# Editing a minibinder against the toxin RelE

The target was the addiction module toxin RelE from the Patescibacteria group.

Target sequence: MKYDFKGNSIKEFSKLPRKVQLQIKQKLELYLSSLSPLDFAEHLTDFELGEYRFRIGDYRVAFDVEDDTAKILKVGHRKDMYR

Starting binder sequence: SINEIIEKVKKVAKKLIKITDDPIFPPIYQAMEHLANGKISIKFAIKLLKMAVKILKAELEEAEEAGDDEELINNYKELIELIEELIKELEEAQ

Backbone model:
Amino acid sequence: MKYDFKGNSIKEFSKLPRKVQLQIKQKLELYLSSLSPLDFAEHLTDFELGEYRFRIGDYRVAFDVEDDTAKILKVGHRKDMYR
Amino acid sequence: SINEIIEKVKKVAKKLIKITDDPIFPPIYQAMEHLANGKISIKFAIKLLKMAVKILKAELEEAEEAGDDEELINNYKELIELIEELIKELEEAQ
């Protein structure tokens, strides 16, 4: 499965510390390269942040799936994701 | 044997799932099941395992610097060694 940043999510990602950016990128690539990537995601119930969410340390990556691509909608620290 | 190493990796990964909430370990366990069942190719398994080793080494380094629990550190070291051995055996088999 590929991934792509949508809307303001690339800006949110770019503001994170460089080490956090690398951690997120490495784990995204591992999860999405797996045969069943959605098995490692949380299914979101309220849909305001997207259909799915990966947990990566204290950070969260919310996304929808369209055309075998994870469309990343929001990236941030777990305490900031509901703002 | 490749199958013996796969089973050892699964055992250590399962132990780490119980010790920590880090979501990296279920993908490792699943990759071992798929490799053993022929659902993924050797080339694809090597790619996933190399990605996993890179992440595990970074996490081990952080745990050592923080003075984390010795059991956690030893299980990280064992898992990394087993995965590196498995990669070597898989590369020789292709």
């Amino acid at each position: 499965m590929k991934y792509d940043f949508k809307g303001n999510s690339i800006k949110e990602f770019s503001k994170l510390p460089r080490k956090v950016q690398l951690q997120i990128k490495q784990k995204l690539e591992l999860y999405l390269s797996s045969l069943s990537p959605l098995d490692f995601a949380e299914h979101l119930t309220d849909f305001e942040l997207g259909e799915y969410r990966f947990r990566i340390g204290d950070y969260r990556v919310a996304f929808d799936v369209e055309d075998d691509t994870a469309k990343i909608l929001k990236v941030g620290h777990r305490k900031d994701m509901y703002r | 044997s490749i199958n013996e190493i796969i089973e050892k990796v699964k055992k250590v990964a399962k132990k780490l799932i119980k010790i920590t909430d880090d979501p990296i370990f279920p993908p490792i366990y699943q990759a071992m099941e798929h490799l053993a069942n022929g659902k993924i190719s050797i080339k694809f398994a090597i790619k996933l395992l190399k990605m996993a080793v890179k992440i595990l080494k970074a996490e081990l380094e952080e745990a050592e610097e923080a003075g984390d629990d010795e059991e956690l550190i030893n299980n990280y070291k064992e898992l990394i060694e087993l995965i590196e051995e498995l990669i070597k055996e898989l590369e020789e088999a292709q």

All structures and outcomes here came from computation, and none was measured in an experiment.

## D21W

The D21W mutant came out behind the starting design, the first baseline, in the prediction. The edit replaced an acid in a binder loop with a large aromatic ring. Neither design could be placed reliably on the target, so no contacts explained the result.

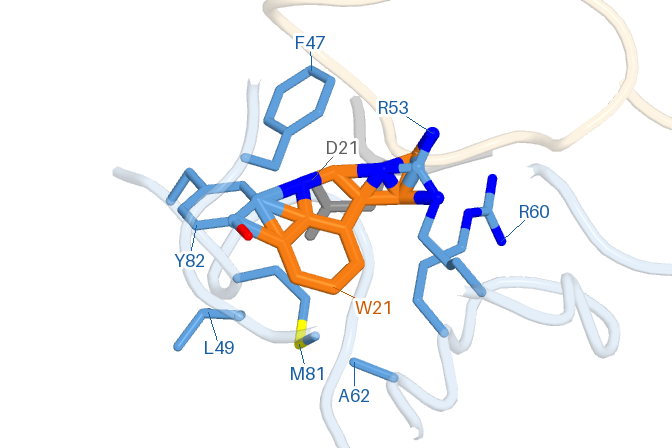
D21W with the old binder laid onto the new pose, showing the old side chain in gray, the new one in orange and target residues, including Phe47, Arg53 and Tyr82, in blue. These views use one predicted model apiece and draw its polar contacts as dashes; some don't hold up in repeat predictions, and the text doesn't count them.

## Q30R

Q30R, in binder helix 2, also fell behind in the prediction. A neutral amide became a longer, positive side chain, and the binder's placement remained uncertain.

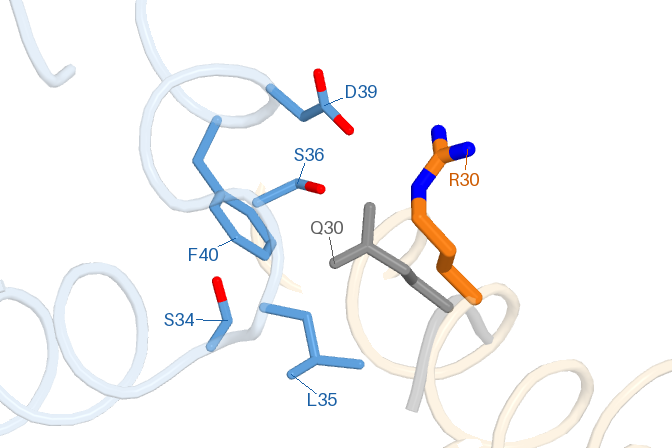
Q30R with target Ser34, Leu35, Ser36, Asp39 and Phe40.

## D22R

The prediction put D22R behind the baseline. Reversing the charge at this binder loop position produced no dependable complex to interpret.

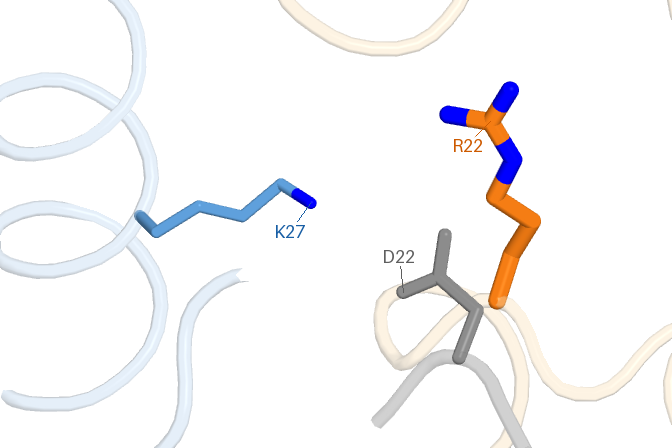
D22R with target Lys27.

## I55S

I55S came out behind as well. It exchanged a branched hydrocarbon in binder helix 3 for a small hydroxyl group. The loss of nonpolar surface may have mattered, but both poses were too uncertain to tell.

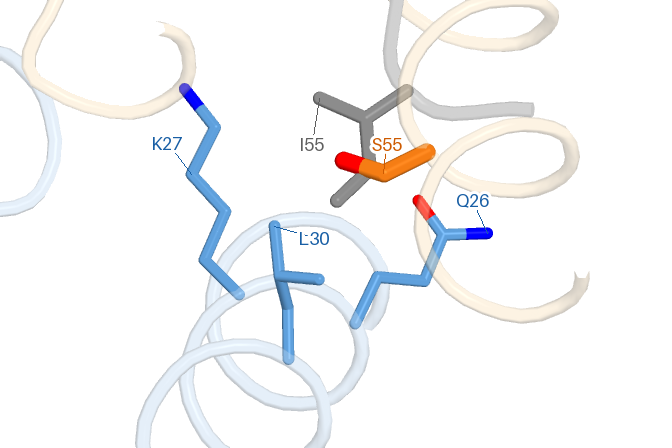
I55S with target Gln26, Lys27 and Leu30.

## D22N

The D22N mutant trailed the baseline in the prediction. Asparagine kept roughly the shape of binder Asp22 without its charge, and the pose stayed unresolved. Together with D22R, this suggested a preference for the acid.

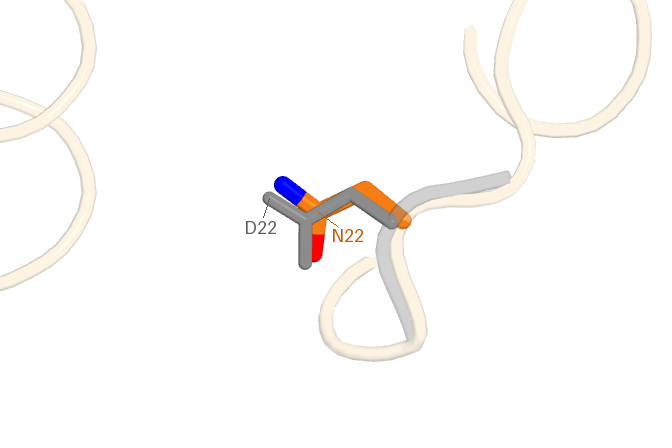
D22N with the old binder laid onto the new pose and no target residue near enough to draw.

## E62H

With E62H, the design again came out behind, and the starting sequence remained the baseline. An acid in binder helix 3 gave way to a mostly neutral ring, with no trustworthy contacts to account for the change.

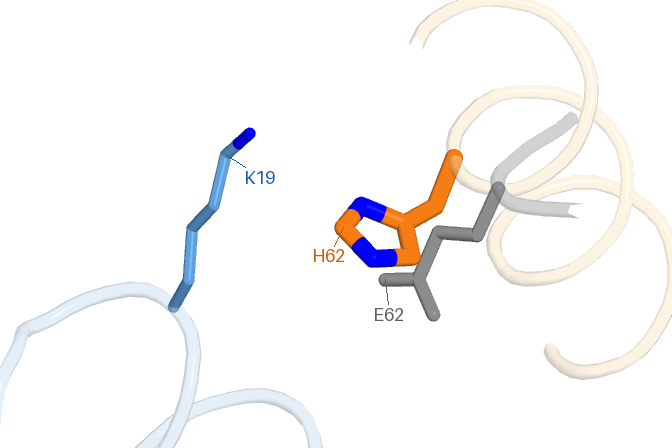
E62H with target Lys19.

## F44H

F44H came out far ahead in the prediction and became the baseline. The binder now took up a well-defined position on RelE. Its new His44, in helix 3, hydrogen-bonded to the backbone of target Ser33 and rested against target Leu35. Histidine retains a flat ring but adds nitrogens capable of hydrogen bonding, which phenylalanine lacks. That directional bond plausibly helped settle the pose.

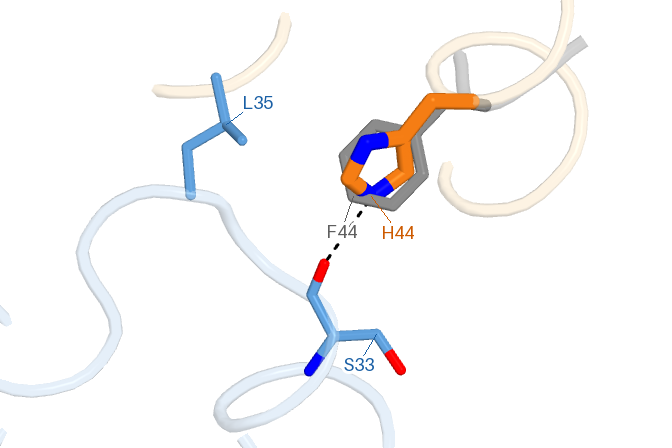
F44H with target Ser33 and Leu35.

## L48S

The prediction placed L48S far behind the new baseline. Binder Leu48, one helical turn from His44, had lain against target Ser33 and Ser34. With serine there, the complex became uncertain again. The small polar side chain probably could not supply the packing that leucine had given helix 3.

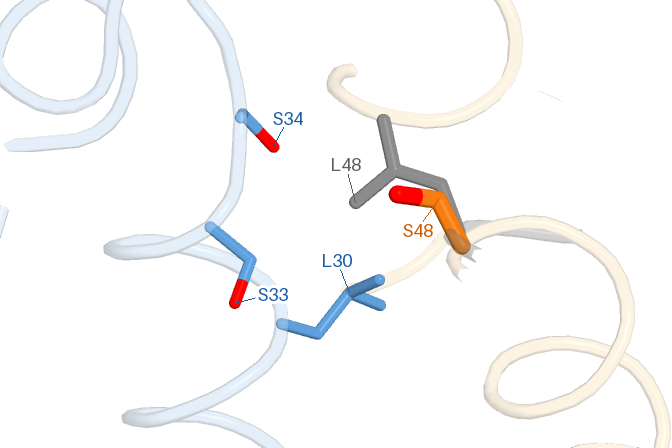
L48S laid onto the earlier design's pose, with target Leu30, Ser33 and Ser34.

## D21A

D21A came out about level with the baseline and was not kept. Binder Asp21 had formed a salt bridge with target Arg55, whereas alanine made no consistent contact. The charge pair apparently added little, as is common where water competes for both partners.

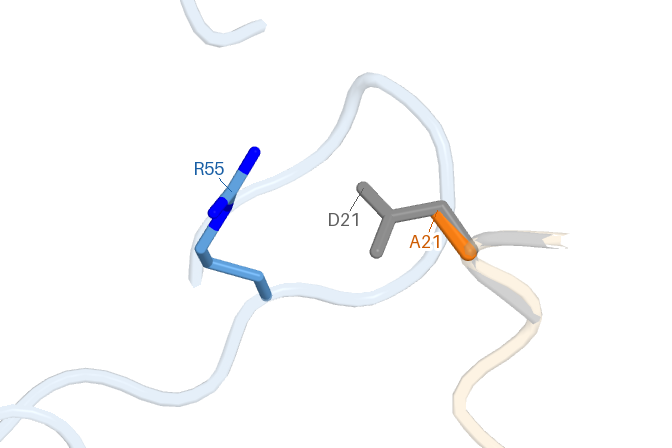
D21A with target Arg55.

## Q30Y

The Q30Y mutant roughly tied with the baseline and was set aside. Binder Gln30 had hydrogen-bonded to target Asp39 and the Ser36 backbone while touching Ser36 and Phe40. Tyrosine only grazed Phe40. Elsewhere, binder Glu62 gained contact with target Lys19, and binder His44 lost contact with target Leu35. Either the glutamine's bonds were dispensable or the new contact offset their loss.

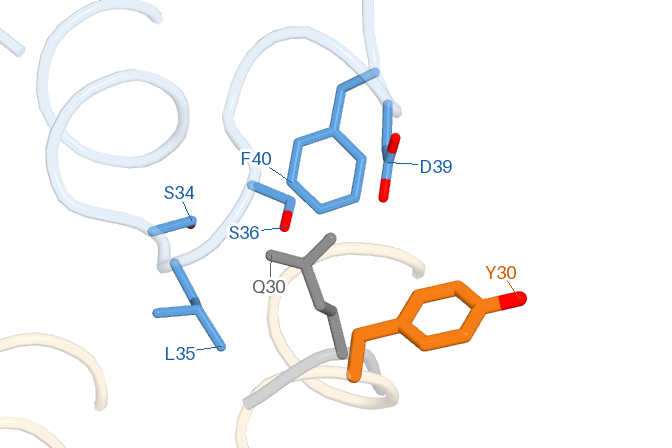
Q30Y with target Ser36, Asp39 and Phe40.

## H34R

H34R landed far behind in the prediction. Binder His34, in helix 2, had leaned on Leu35 in a target loop, and the arginine mutant no longer had a reliable pose. A long, flexible, charged side chain was presumably a poor substitute for a compact ring beside that leucine.

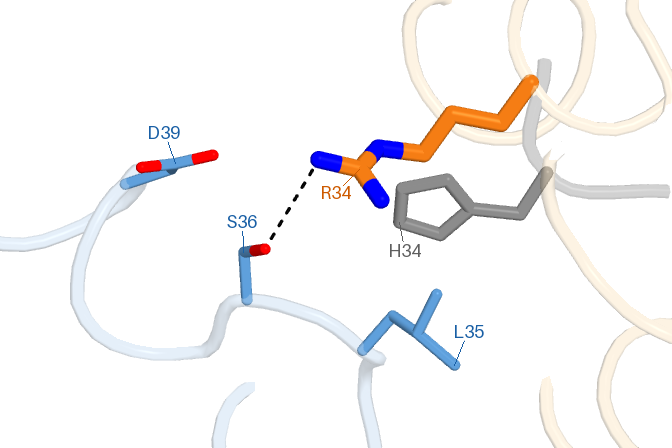
H34R with target Leu35, Ser36 and Asp39.

## P27A

P27A moved the design far ahead in the prediction and joined F44H in the baseline. Binder Pro27, in helix 2, had touched target Leu30, Tyr31 and Phe40, and alanine kept only the two aromatic partners.

The surrounding contacts shifted too. Target Tyr31 traded a hydrogen bond with the backbone of binder Pro23 for bonds with binder Asp22 and the Ile24 backbone. Binder Leu48 reached target Leu30, while binder His44 and Met51 lost their packing against target Leu35 and Ser33, respectively. Proline constrains the backbone and lacks an amide hydrogen, so alanine may have let the helix sit more comfortably against the aromatic patch.

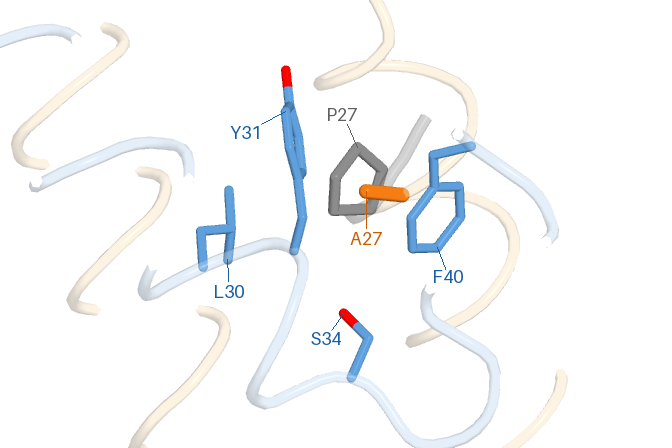
P27A with target Leu30, Tyr31, Ser34 and Phe40.

## H34I

The H34I mutant came out far behind the baseline. Isoleucine still touched target Leu35, but binder Ile40 lost that contact, and binder Gln30 lost its packing and backbone hydrogen bond at target Ser36. Since Q30Y had shed the Ser36 contacts harmlessly, they were unlikely to be the whole explanation. With both charged and nonpolar replacements disfavored, histidine's particular shape or polarity seemed to matter.

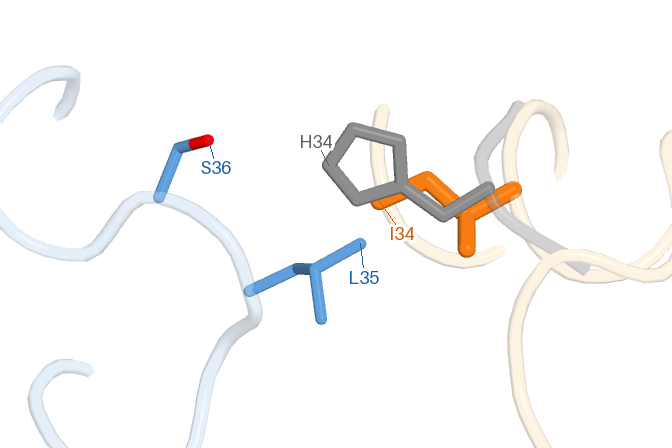
H34I with target Leu35 and Ser36.

## P23M

P23M came out ahead in the prediction and was carried forward with F44H and P27A. At the start of binder helix 2, Pro23 had touched only target Tyr31, while methionine reached both Tyr31 and Phe40. Binder Ile24 also gained contact with target Lys27, although binder Asp22 lost its hydrogen bond to Tyr31. The longer, flexible nonpolar side chain probably covered the two aromatic rings well enough to outweigh that loss.

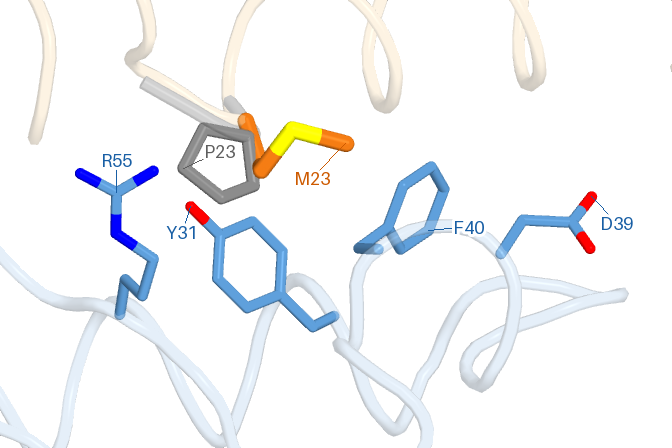
P23M with target Tyr31, Asp39, Phe40 and Arg55.

## I40M

I40M left the prediction essentially unchanged, and the baseline stood. From this binder loop position, either side chain touched target Leu35. Binder His44 regained contact with that leucine, while binder Gln30 let go of target Ser36 and binder Leu48 of target Ser33. The position appeared to accept either nonpolar shape.

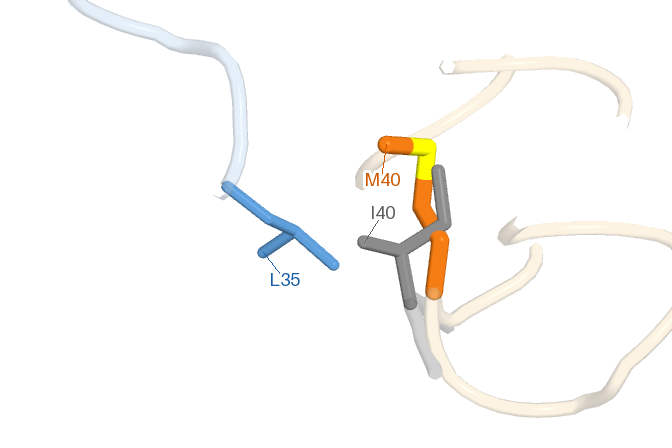
I40M with target Leu35.

## L48F

The L48F mutant finished about even with the baseline and was not adopted. Binder Leu48 had met target Ser33 and Ser34, whereas phenylalanine lay against target Leu30. Binder Gln30 exchanged its contacts with target Ser36 for a hydrogen bond to Ser34. Unlike serine, the ring preserved nonpolar bulk, which may explain why the change of partners was tolerated.

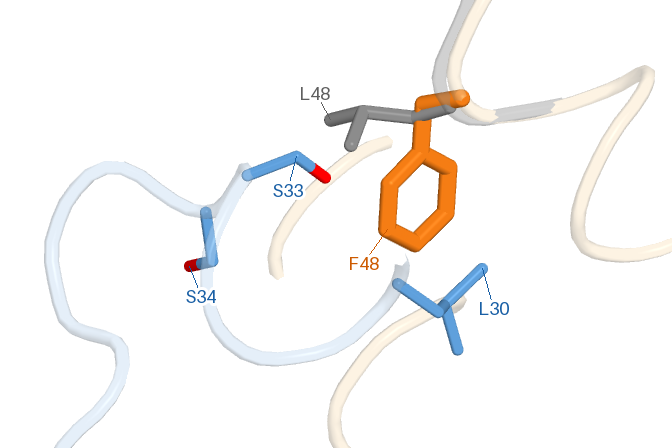
L48F with target Leu30, Ser33 and Ser34.

## L48I

L48I came out neither ahead nor behind, so leucine stayed. The binder's isoleucine kept the contact with target Ser33 and lost the one with Ser34. Across the three replacements at this position, a sizable hydrophobic side chain seemed more important than its exact branching.

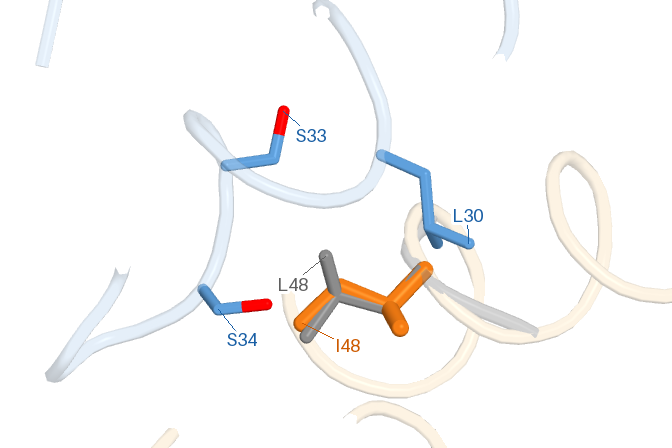
L48I with target Leu30, Ser33 and Ser34.

## I55D

The prediction put I55D far behind the baseline. Binder Ile55 had nestled against Gln26, Lys27 and Leu30 on a target helix. Aspartate kept only Lys27, with which it formed a salt bridge. Binder Asp22 recovered its hydrogen bond to target Tyr31, and binder Gln30 lost its contacts with target Ser36. The new polar bonds apparently could not repay the lost nonpolar packing, a reading that also fitted I55S.

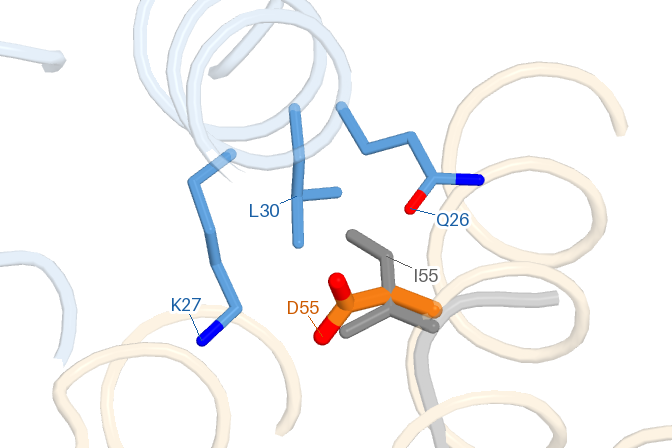
I55D with target Gln26, Lys27 and Leu30.

## Q30M

Q30M came out on a par with the baseline and was not kept. Methionine preserved binder Gln30's contact with target Phe40 but gave up those with Ser36 and Asp39, hydrogen bonds included. As with tyrosine, this suggested that those bonds offered little net advantage.

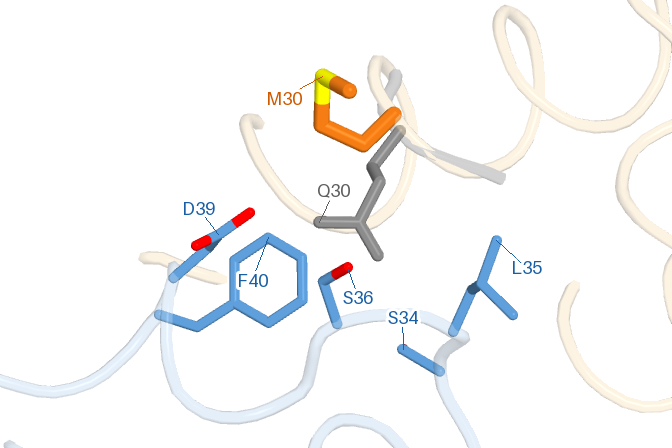
Q30M with target Ser36, Asp39 and Phe40.

## P23M/P27A/F44H

The best design overall carried P23M/P27A/F44H. It came out far ahead of the start in the prediction and had a confidently modelled interface.

Final binder sequence: SINEIIEKVKKVAKKLIKITDDMIFPAIYQAMEHLANGKISIKHAIKLLKMAVKILKAELEEAEEAGDDEELINNYKELIELIEELIKELEEAQ

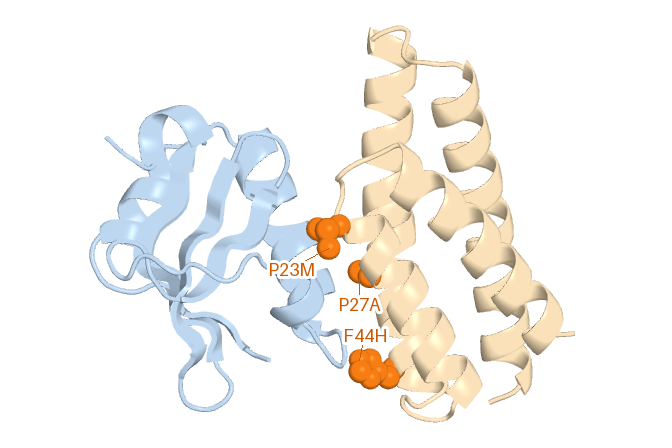
The whole final complex, with the target in pale blue, the binder in pale orange and the P23M/P27A/F44H side chains as orange spheres.

The predictions favored a binder that laid helices 2 and 3 over target Leu30, Tyr31, Leu35 and Phe40. Against Tyr31 and Phe40, they preferred a flexible methionine at binder position 23 and a small alanine at 27 to the original prolines. Around target Ser33 and Leu35, they favored two binder histidines: His44 for its hydrogen bond to the target backbone and His34 for packing. They also favored hydrophobic bulk on helix 3, with leucine, isoleucine or phenylalanine at 48 and isoleucine at 55.

Binder Asp22 and Glu59 paired with target Lys27 in the final model, and binder Glu62 with target Lys19. The predictions supported keeping Asp22 and Glu62, though both were edited only before the pose had settled, and Glu59 was never varied. There was more latitude at binder position 30, which accepted tyrosine or methionine, at 40, which accepted methionine, and at 21, which accepted alanine.

The edits to avoid, by these predictions, were tryptophan at binder position 21, arginine at 30, arginine or isoleucine at 34, and small polar side chains at 48 or 55, even when one offered a new salt bridge.